The target is a bacterial polymerase beta nucleotidyltransferase domain-containing protein, with this sequence: MTCKLSINEKNMIKKRIKDILSSEEEVQKIVVFGSFLESDMPNDIDIAVFQNSSNDYLPLSMKYRRLLRGLLPTIPYDIVPIHFYAKGSFLEHIKTGDIIFER

The starting binder is an antibody Fv: VH: QVQLVQSGAEVKKPGASVKVSCKGSGYTFTGFFMHWVRQAPGQRLEWIGEIFPGDSNTKYNQKFKGRVTLTVDISASTAYMELSSLRSEDTAVYYCAREELIGNQFVFAVIWGQGTLVTVSS VL: DVVMTQSPLSLPVTPGEPASISCRSSQSFSGGVFVEAINWYLQKPGQSPQLLIYGVSNRFSGVPDRFSGSGSGTDFTLKISRVEAEDVGVYYCMQDNESPATFGQGTKVEIK

Structure prediction before any mutation:
């Protein structure tokens, strides 16, 4: 269990992330990407949060981490707040991800 | 060095409102959720709600929704809790408390204000 | 809301003796995929609550090692291996896995 995640457990995790973060008004899209999608033994959970807030990266990152503390998964997670209209090559990995919420 | 300092004790009549302040110092005020918790005499601690000062986003315990309003004044690094339509059952010590990131886990209510006694009596 | 139920509610102890406080939640929090955000606080007479244990079993900085937490599922325990005079007060468990955050009734520990 702590090392291996079934498809149902992954869906539980994705649903919790969606339910918690989508209640924030600035959140426009949530993407889970990286090893979480590719492995039944992922090293971490990567979460991109596309949002239209005027807040800086660090306050937003801390806010989203705090909101997910009731979801504290047994594996590490990383939250990447991204401005909704952001551009750049860093988005290419995220584009292959699973869109779990879009407004 | 992180401190939360609350306003002084209040005595109110039923039906009135009370506004308790909580001034934070020694940290970046806009980066941490502020919680409000109360304790009636001889009773358990009870979560009232939370506010993120960076965007004033709030969440309330359903028990208090409609009577409580949480606000912040960023320029004064001060959070406020206002409770309206007071009843004698609202007599309690009211605390502000701040979360803390310990390792990779946010921990609820690590740093506490000194508490503000609100007494509601006819 | 998740109900947290403590037992006992009053716990008179002799200094140097162990103490054990039980906390039971009305629901399980994760089925093994989520961390259990179960914390323990001590409220000494006339003081604000202070954190002792977070995440079931982690001692907060500066908390003596005579305090330990354990449990899983719906059952959690705080143990004090040897009660000291300064340990008197009311102990609260709380959960932060589900909103609203909720506390137990408290266990009053006192020297007899």
């Amino acid at each position: 269990m702590t090392c291996k995640l079934s498809i149902n457990e992954k869906n539980m995790i994705k649903k919790r992330i969606k339910d918690i973060l989508s209640s924030e008004e600035e959140v426009q899209k949530i993407v889970v990407f990286g090893s979480f999608l590719e492995s039944d033994m992922p090293n971490d959970i990567d979460i991109a949060v596309f949002q239209n807030s005027s807040n800086d990266y660090l306050p937003l990152s801390m806010k989203y981490r705090r909101l997910l503390r009731g979801l504290l998964p047994t594996i590490p997670y990383d939250i990447v707040p991204i401005h909704f209209y952001a551009k750049g090559s860093f988005l290419e990995h995220i584009k292959t991800g699973d869109i779990i919420f879009e407004r | 060095q992180v401190q939360l300092v609350q306003s002084g004790a209040e005595v109110k009549k039923p039906g009135a409102s009370v506004k308790v302040s909580c001034k934070g110092s020694g940290y970046t005020f806009t980066g941490f959720f502020m919680h409000w918790v109360r304790q009636a005499p001889g009773q358990r601690l009870e979560w009232i709600g939370e506010i993120f000062p960076g965007d004033s986003n709030t969440k309330y315990n359903q028990k208090f929704k409609g009577r409580v309003t949480l606000t912040v004044d960023i320029s004064a690094s001060t959070a406020y809790m206002e409770l309206s339509s007071l009843r004698s059952e609202d007599t309690a010590v009211y605390y502000c408390a701040r979360e803390e990131l310990i390792g990779n886990q946010f921990v609820f209510a690590v740093i506490w204000g000194q508490g503000t006694l609100v007494t509601v009596s006819s | 809301d998740v109900v947290m139920t403590q037992s006992p509610l009053s716990l008179p102890v002799t200094p140097g003796e162990p103490a054990s406080i039980s906390c039971r939640s009305s629901q399980s929090f994760s089925g093994g995929v989520f961390v259990e955000a179960i914390n323990w606080y001590l409220q000494k007479p006339g003081q604000s609550p202070q954190l002792l244990i977070y995440g079931v079993s982690n001692r907060f900085s500066g908390v003596p090692d005579r305090f330990s937490g354990s449990g899983s599922g719906t059952d959690f325990t705080l143990k004090i291996s040897r009660v000291e005079a300064e340990d008197v007060g009311v102990y609260y468990c709380m959960q932060d896995n589900e909103s609203p955050a909720t506390f137990g009734q408290g266990t009053k520990v006192e020297i007899k």

The site centres on a positively charged helical stretch of the target and the loop after it. K63, R65, R66 and R69 supply the charge, with hydrophobic L58, P59 and M62 at one end and G70 through P73 at the other. Another helix contributes M12, I13 and R16.

Binder residues are always marked heavy or light and numbered sequentially along each chain, while unmarked residues belong to the target. All structures and outcomes here are computed predictions, not measurements. Each candidate is made from the best design so far, called the parent, and compared with it.

The first candidate is heavy E99D, in CDR-H3, where the glutamate lies against R66 and forms a salt bridge with it. This binder is predicted to bind far more strongly and becomes the parent. Aspartate keeps the bridge with a side chain one carbon shorter. Further along the loop, the heavy N104 backbone gains a hydrogen bond to R65, and heavy Q105 bonds to the backbone of G70 and L71. The shorter reach may let the whole loop settle more favorably.

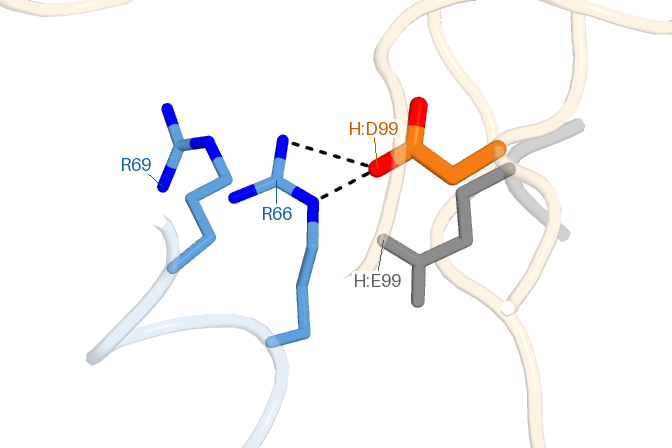
Heavy E99D beside R66 and R69, with the old side chain in gray, the new one in orange and target residues in blue. These views use one predicted model apiece and draw its polar contacts as dashes; some don't hold up in repeat predictions, and the text doesn't count them.

Light D96L replaces a CDR-L3 aspartate that rests against R69 and pairs with its charge. Against the parent, predicted binding is far weaker. Leucine still touches R69 but cannot form the salt bridge, which suggests that contact alone is a poor substitute for an opposite charge here.

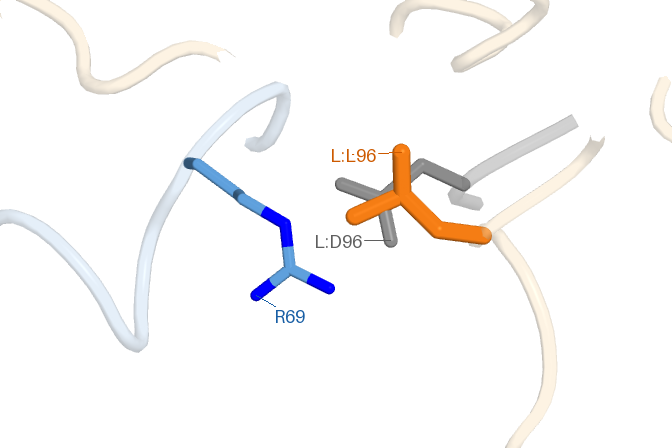
Light D96L beside target R69.

Heavy F106W enlarges a CDR-H3 ring that sits against M62, R65 and R66. The prediction is that this weakens binding, so the parent stays. Tryptophan trades R65 for R69, and the hydrogen bonds from heavy N104 to R65 and heavy Q105 to G70 disappear, as does the contact between heavy F32 and M62. The bigger ring probably displaces its neighbours.

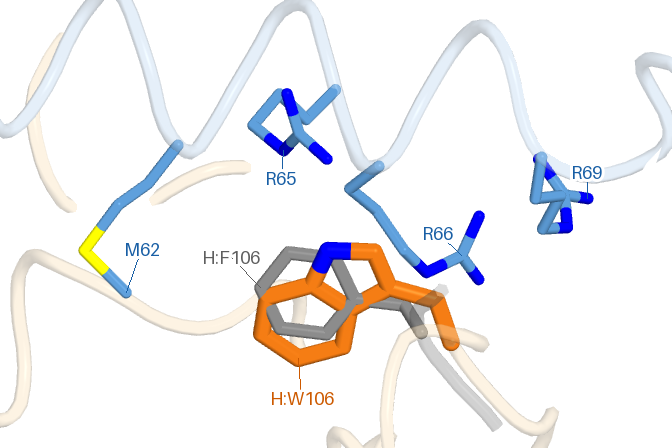
Heavy F106W among target M62, R65, R66 and R69.

Heavy G31L adds a side chain in CDR-H1, where glycine only grazes M62. The computed comparison comes out better, and the edit is carried forward. Leucine nestles against L58, P59 and M62, likely helping by covering hydrophobic surface that glycine leaves open.

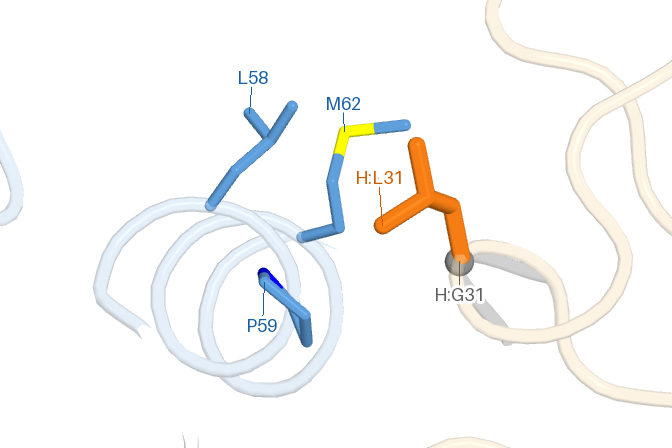
Heavy G31L with target L58, P59 and M62.

Heavy N57S shortens a CDR-H2 residue that hydrogen bonds to E24. This candidate is expected to bind about as strongly as the parent and is not kept. Serine loses the bond and only brushes E24 and K63, so that bond appears to be worth little, perhaps because water can take its place.

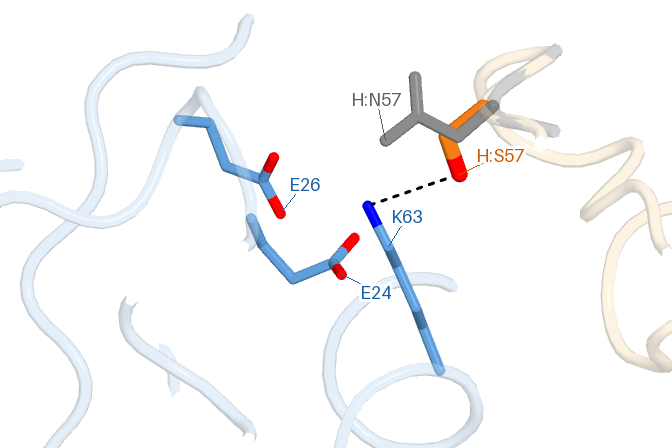
Heavy N57S near target E24, E26 and K63.

Heavy L101W comes paired with light F34D. The CDR-H3 leucine has only glancing contact with M62 and R65, while the CDR-L1 phenylalanine lies across M12, I13, R16 and L71. Relative to the parent, modelled binding is far weaker. The tryptophan hardly reaches R65. The aspartate bridges to R16 and touches G70 but gives up the ring's hydrophobic contacts, and heavy N104 loses its bond to R65. Either extra bulk in CDR-H3 or a charge beside nonpolar surface could be responsible.

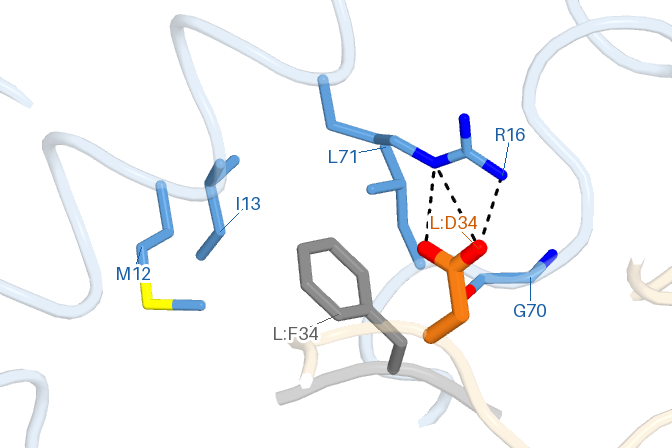
Light F34D with target M12, I13, R16, G70 and L71.

Light F34G takes the same ring away from M12, I13, R16 and L71, with no accompanying edit. The prediction leaves binding about unchanged, and the parent stays. Glycine makes only faint contact with R16 and the stretch from G70 to P73. The ring therefore looks dispensable, and its loss alone is unlikely to explain the previous candidate.

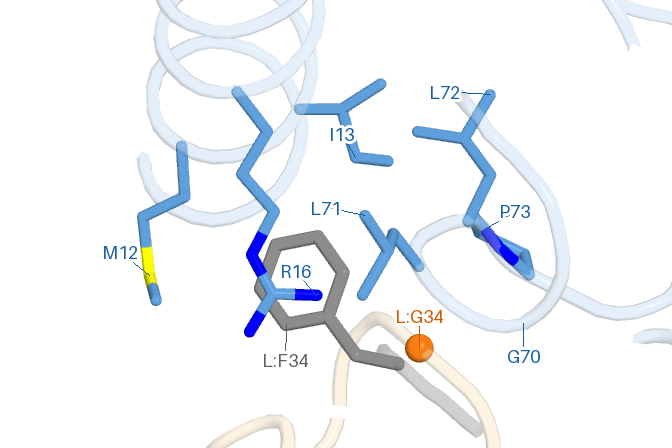
Light F34G with target M12, I13, R16 and G70 through P73.

Light G31D and light A37L change two CDR-L1 residues that have no lasting contact with the target. Together they come out better in the prediction, and both enter the parent. The aspartate forms a salt bridge with R16, and the leucine leans on R69 and G70. Meanwhile, light F34 exchanges M12 and I13 for G70. Both the charge pairing and the added packing are plausible gains, but their contributions cannot be separated.

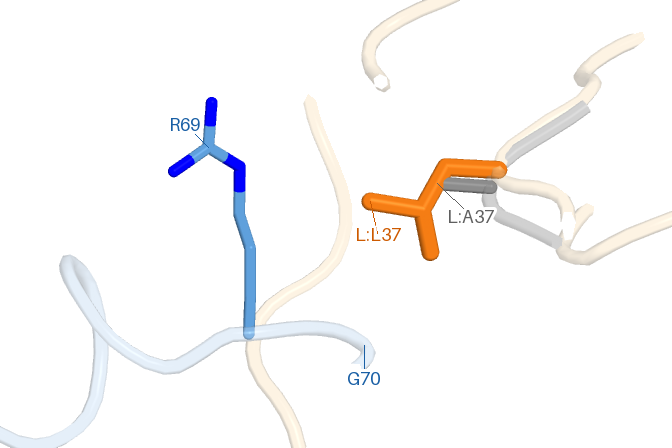
Light A37L beside target R69 and G70.

The next candidate combines heavy L31D, at the leucine covering L58, P59 and M62, with heavy F106M, at the ring against M62, R65 and R66. It is predicted to bind more weakly than the parent. Methionine retains the ring's partners, but aspartate keeps only L58, and heavy H35 loses its hydrogen bond to R66. Light D96 gains a bridge to R66, apparently without making up the difference. Putting a charge on the hydrophobic patch is a likely cost, though methionine may contribute too.

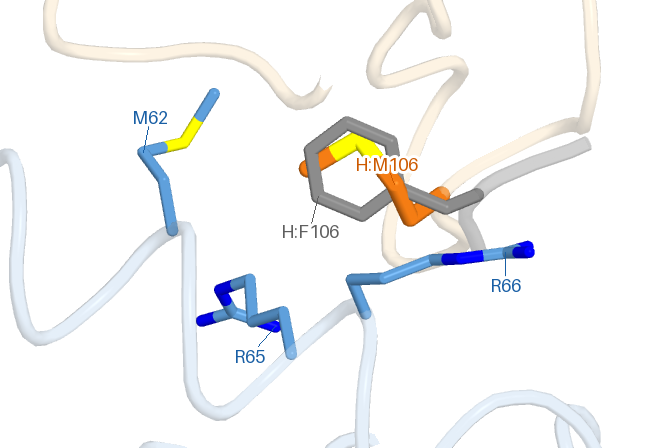
Heavy F106M with target M62, R65 and R66.

Heavy F106T and light D96Q change that same ring and the aspartate that bridges to R69. Compared with the parent, expected binding is far weaker. Both new residues form hydrogen bonds with R69 through their backbones, but the salt bridge is gone and the binder shifts on the target. Heavy positions 31, 32 and 106 all lose M62. Removing ring and charge together may leave too little to hold the original orientation.

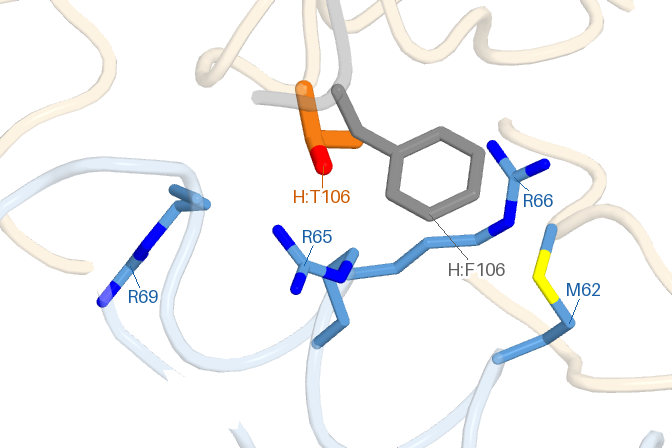
Heavy F106T with target M62, R65, R66 and R69.

Heavy D55Y replaces a CDR-H2 aspartate that forms a salt bridge with K63 but also sits near the like charges of E24 and E26. The edit is expected to weaken binding and is dropped. Tyrosine lies against target N55, L60 and K63. The salt bridge seems to be worth more than this packing and the relief from repulsion combined.

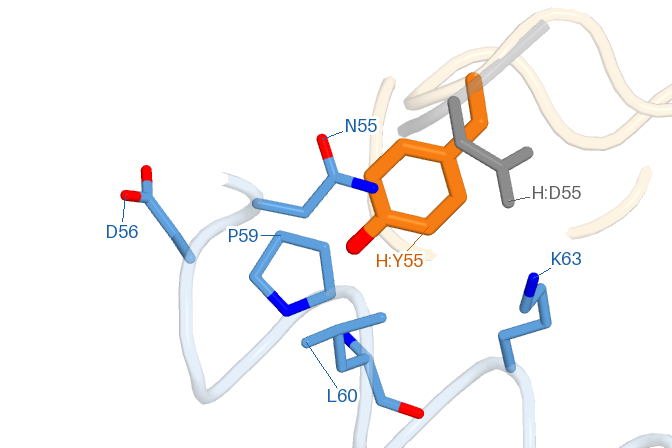
Heavy D55Y near target N55, D56, P59, L60 and K63.

Heavy F52Y adds a hydroxyl to a CDR-H2 ring resting on P59 and K63. The computed result is roughly a tie, so the parent stands. Tyrosine preserves the packing and adds hydrogen bonds to the backbone of both residues. Those bonds may only repay the cost of taking the hydroxyl out of water.

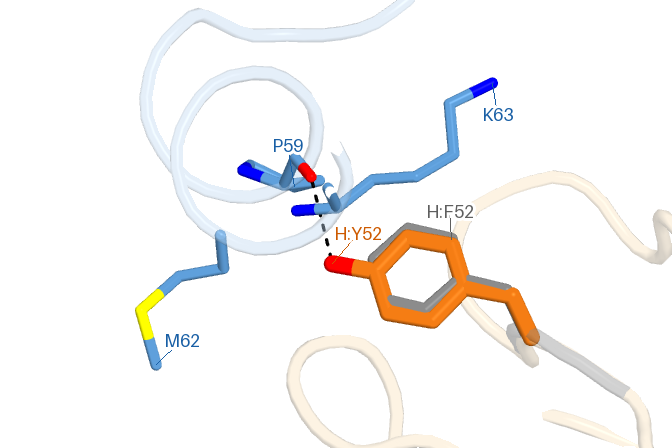
Heavy F52Y with target P59, M62 and K63.

Light V33I slightly enlarges a CDR-L1 side chain that touches M12 and I13. This binder is modelled as binding about as strongly as the parent and is not adopted. Isoleucine touches the same residues, and its backbone bonds to that of L72. Either branched hydrophobic residue seems adequate, and the extra bond brings no evident benefit.

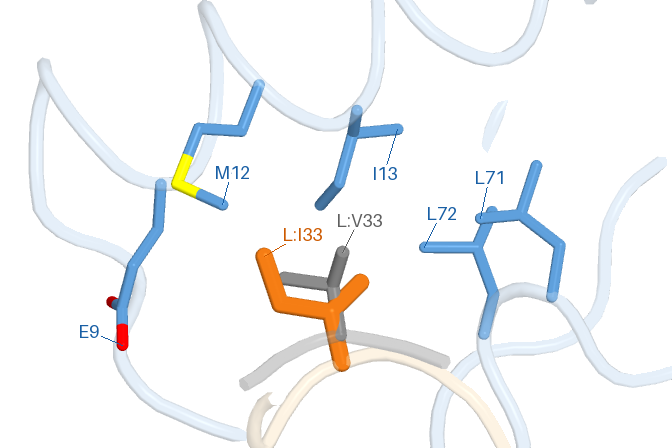
Light V33I near target E9, M12, I13, L71 and L72.

Heavy N104G removes the side chain from a CDR-H3 residue whose backbone hydrogen bonds to R65. Set against the parent, predicted binding is about equivalent, and asparagine stays. The bond survives, which makes sense because it needs no side chain. Heavy H35 loses its bond to R66 at no apparent cost.

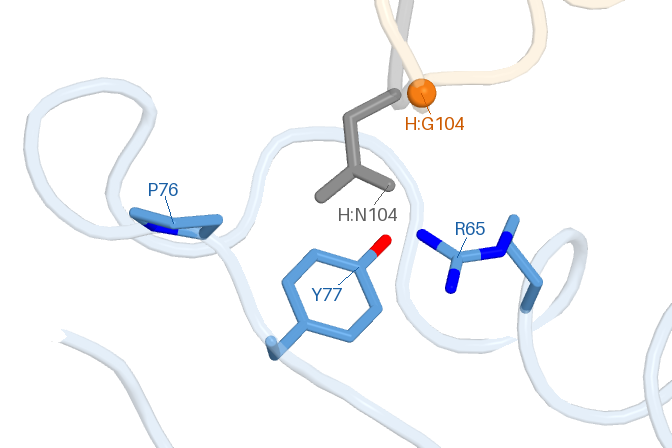
Heavy N104G near target R65, P76 and Y77.

Heavy F32R and heavy D99T replace a CDR-H1 ring touching M62 and the CDR-H3 aspartate paired with R66. The prediction is that they greatly weaken binding. Arginine scarcely reaches M62, and threonine touches R66 without balancing its charge. Heavy E50 also loses its bridge to R66, although light D96 gains one. Disrupting the acids around R66 is a plausible cause, as is bringing another positive charge to a basic surface.

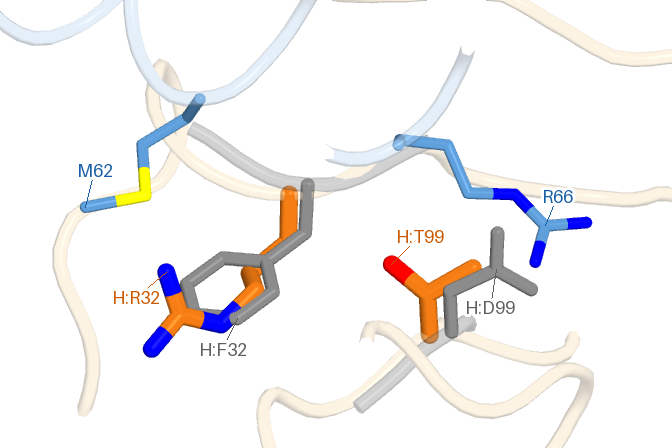
Heavy D99T and heavy F32R with target M62 and R66.

Heavy L31F and light D96R change the leucine on L58, P59 and M62 and the aspartate paired with R69. The computed comparison comes out far worse. Phenylalanine keeps the leucine's contacts, while arginine places a positive charge close to R66 and R69. Heavy N104 loses its bond to R65, and heavy K59 gains a bridge to E24. The charge reversal is the likelier culprit, given the result for light D96L, though it is not tested alone.

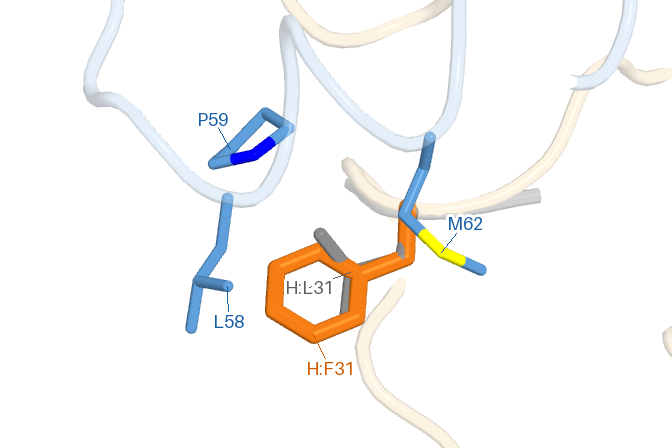
Heavy L31F with target L58, P59 and M62.

Heavy F106Q and light D96W replace the ring against M62, R65 and R66 and, again, the acid at R69. This candidate is predicted to bind more weakly than the parent and is set aside. Glutamine retains only R66, and CDR-H3 loses its hydrogen bonds to R65 and G70. Tryptophan lies against R66 and R69, with a backbone hydrogen bond to the latter. Its broad face might partly offset the missing salt bridge, but the paired edits leave that uncertain.

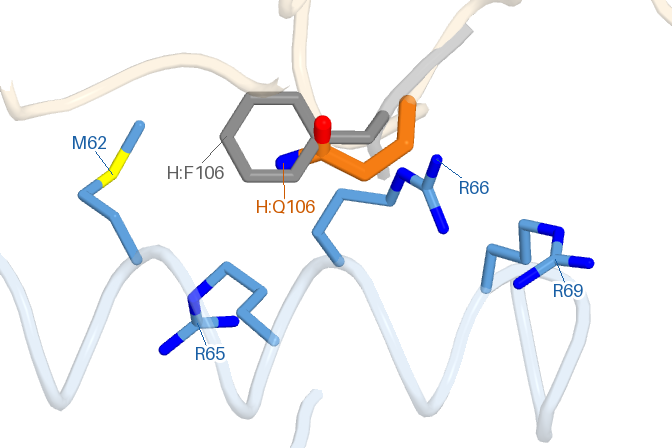
Heavy F106Q with target M62, R65, R66 and R69.

The best design carries heavy E99D, heavy G31L, light G31D and light A37L. Its interface is confidently modelled, and it is predicted to bind far more strongly than the start.

Its sequence is: VH: QVQLVQSGAEVKKPGASVKVSCKGSGYTFTLFFMHWVRQAPGQRLEWIGEIFPGDSNTKYNQKFKGRVTLTVDISASTAYMELSSLRSEDTAVYYCARDELIGNQFVFAVIWGQGTLVTVSS VL: DVVMTQSPLSLPVTPGEPASISCRSSQSFSDGVFVELINWYLQKPGQSPQLLIYGVSNRFSGVPDRFSGSGSGTDFTLKISRVEAEDVGVYYCMQDNESPATFGQGTKVEIK

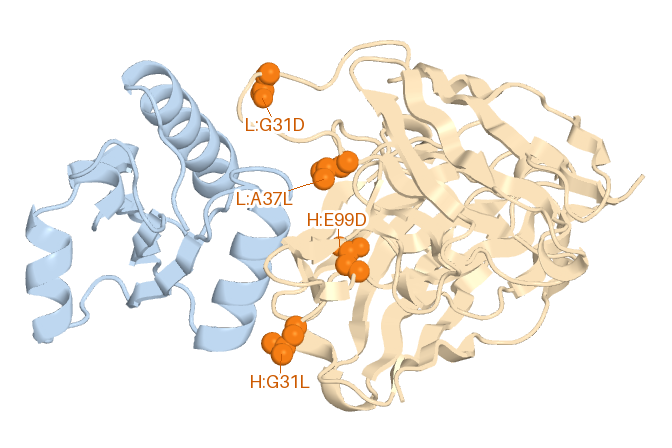
The whole final complex, with the target in pale blue, the binder in pale orange and side chains that differ from the start as orange spheres.

Above all, the predictions favor well-placed acids facing this target's basic residues. R66 pairs with heavy E50 and heavy D99, where aspartate does far better than glutamate. R69 pairs with light D96, and every candidate that replaces that aspartate fares worse. K63 pairs with heavy D55, which outperforms tyrosine despite the nearby target glutamates.

Around those charges, the predictions favor hydrophobic side chains that fit: leucine at heavy 31 over L58, P59 and M62, and phenylalanine at heavy 106 against M62, R65 and R66. Light D31 and light L37 help as a pair, reaching R16 and the loop at R69 and G70. There is more freedom elsewhere, since heavy F52Y, heavy N57S, heavy N104G, light V33I and light F34G each leave predicted binding about the same.

The clearest things to avoid are giving up the central salt bridges for packing alone and enlarging heavy 106 to tryptophan. The paired edits also argue, less directly, against adding positive charge near the target's arginines, placing acids on its hydrophobic patches, or removing the ring at heavy 106.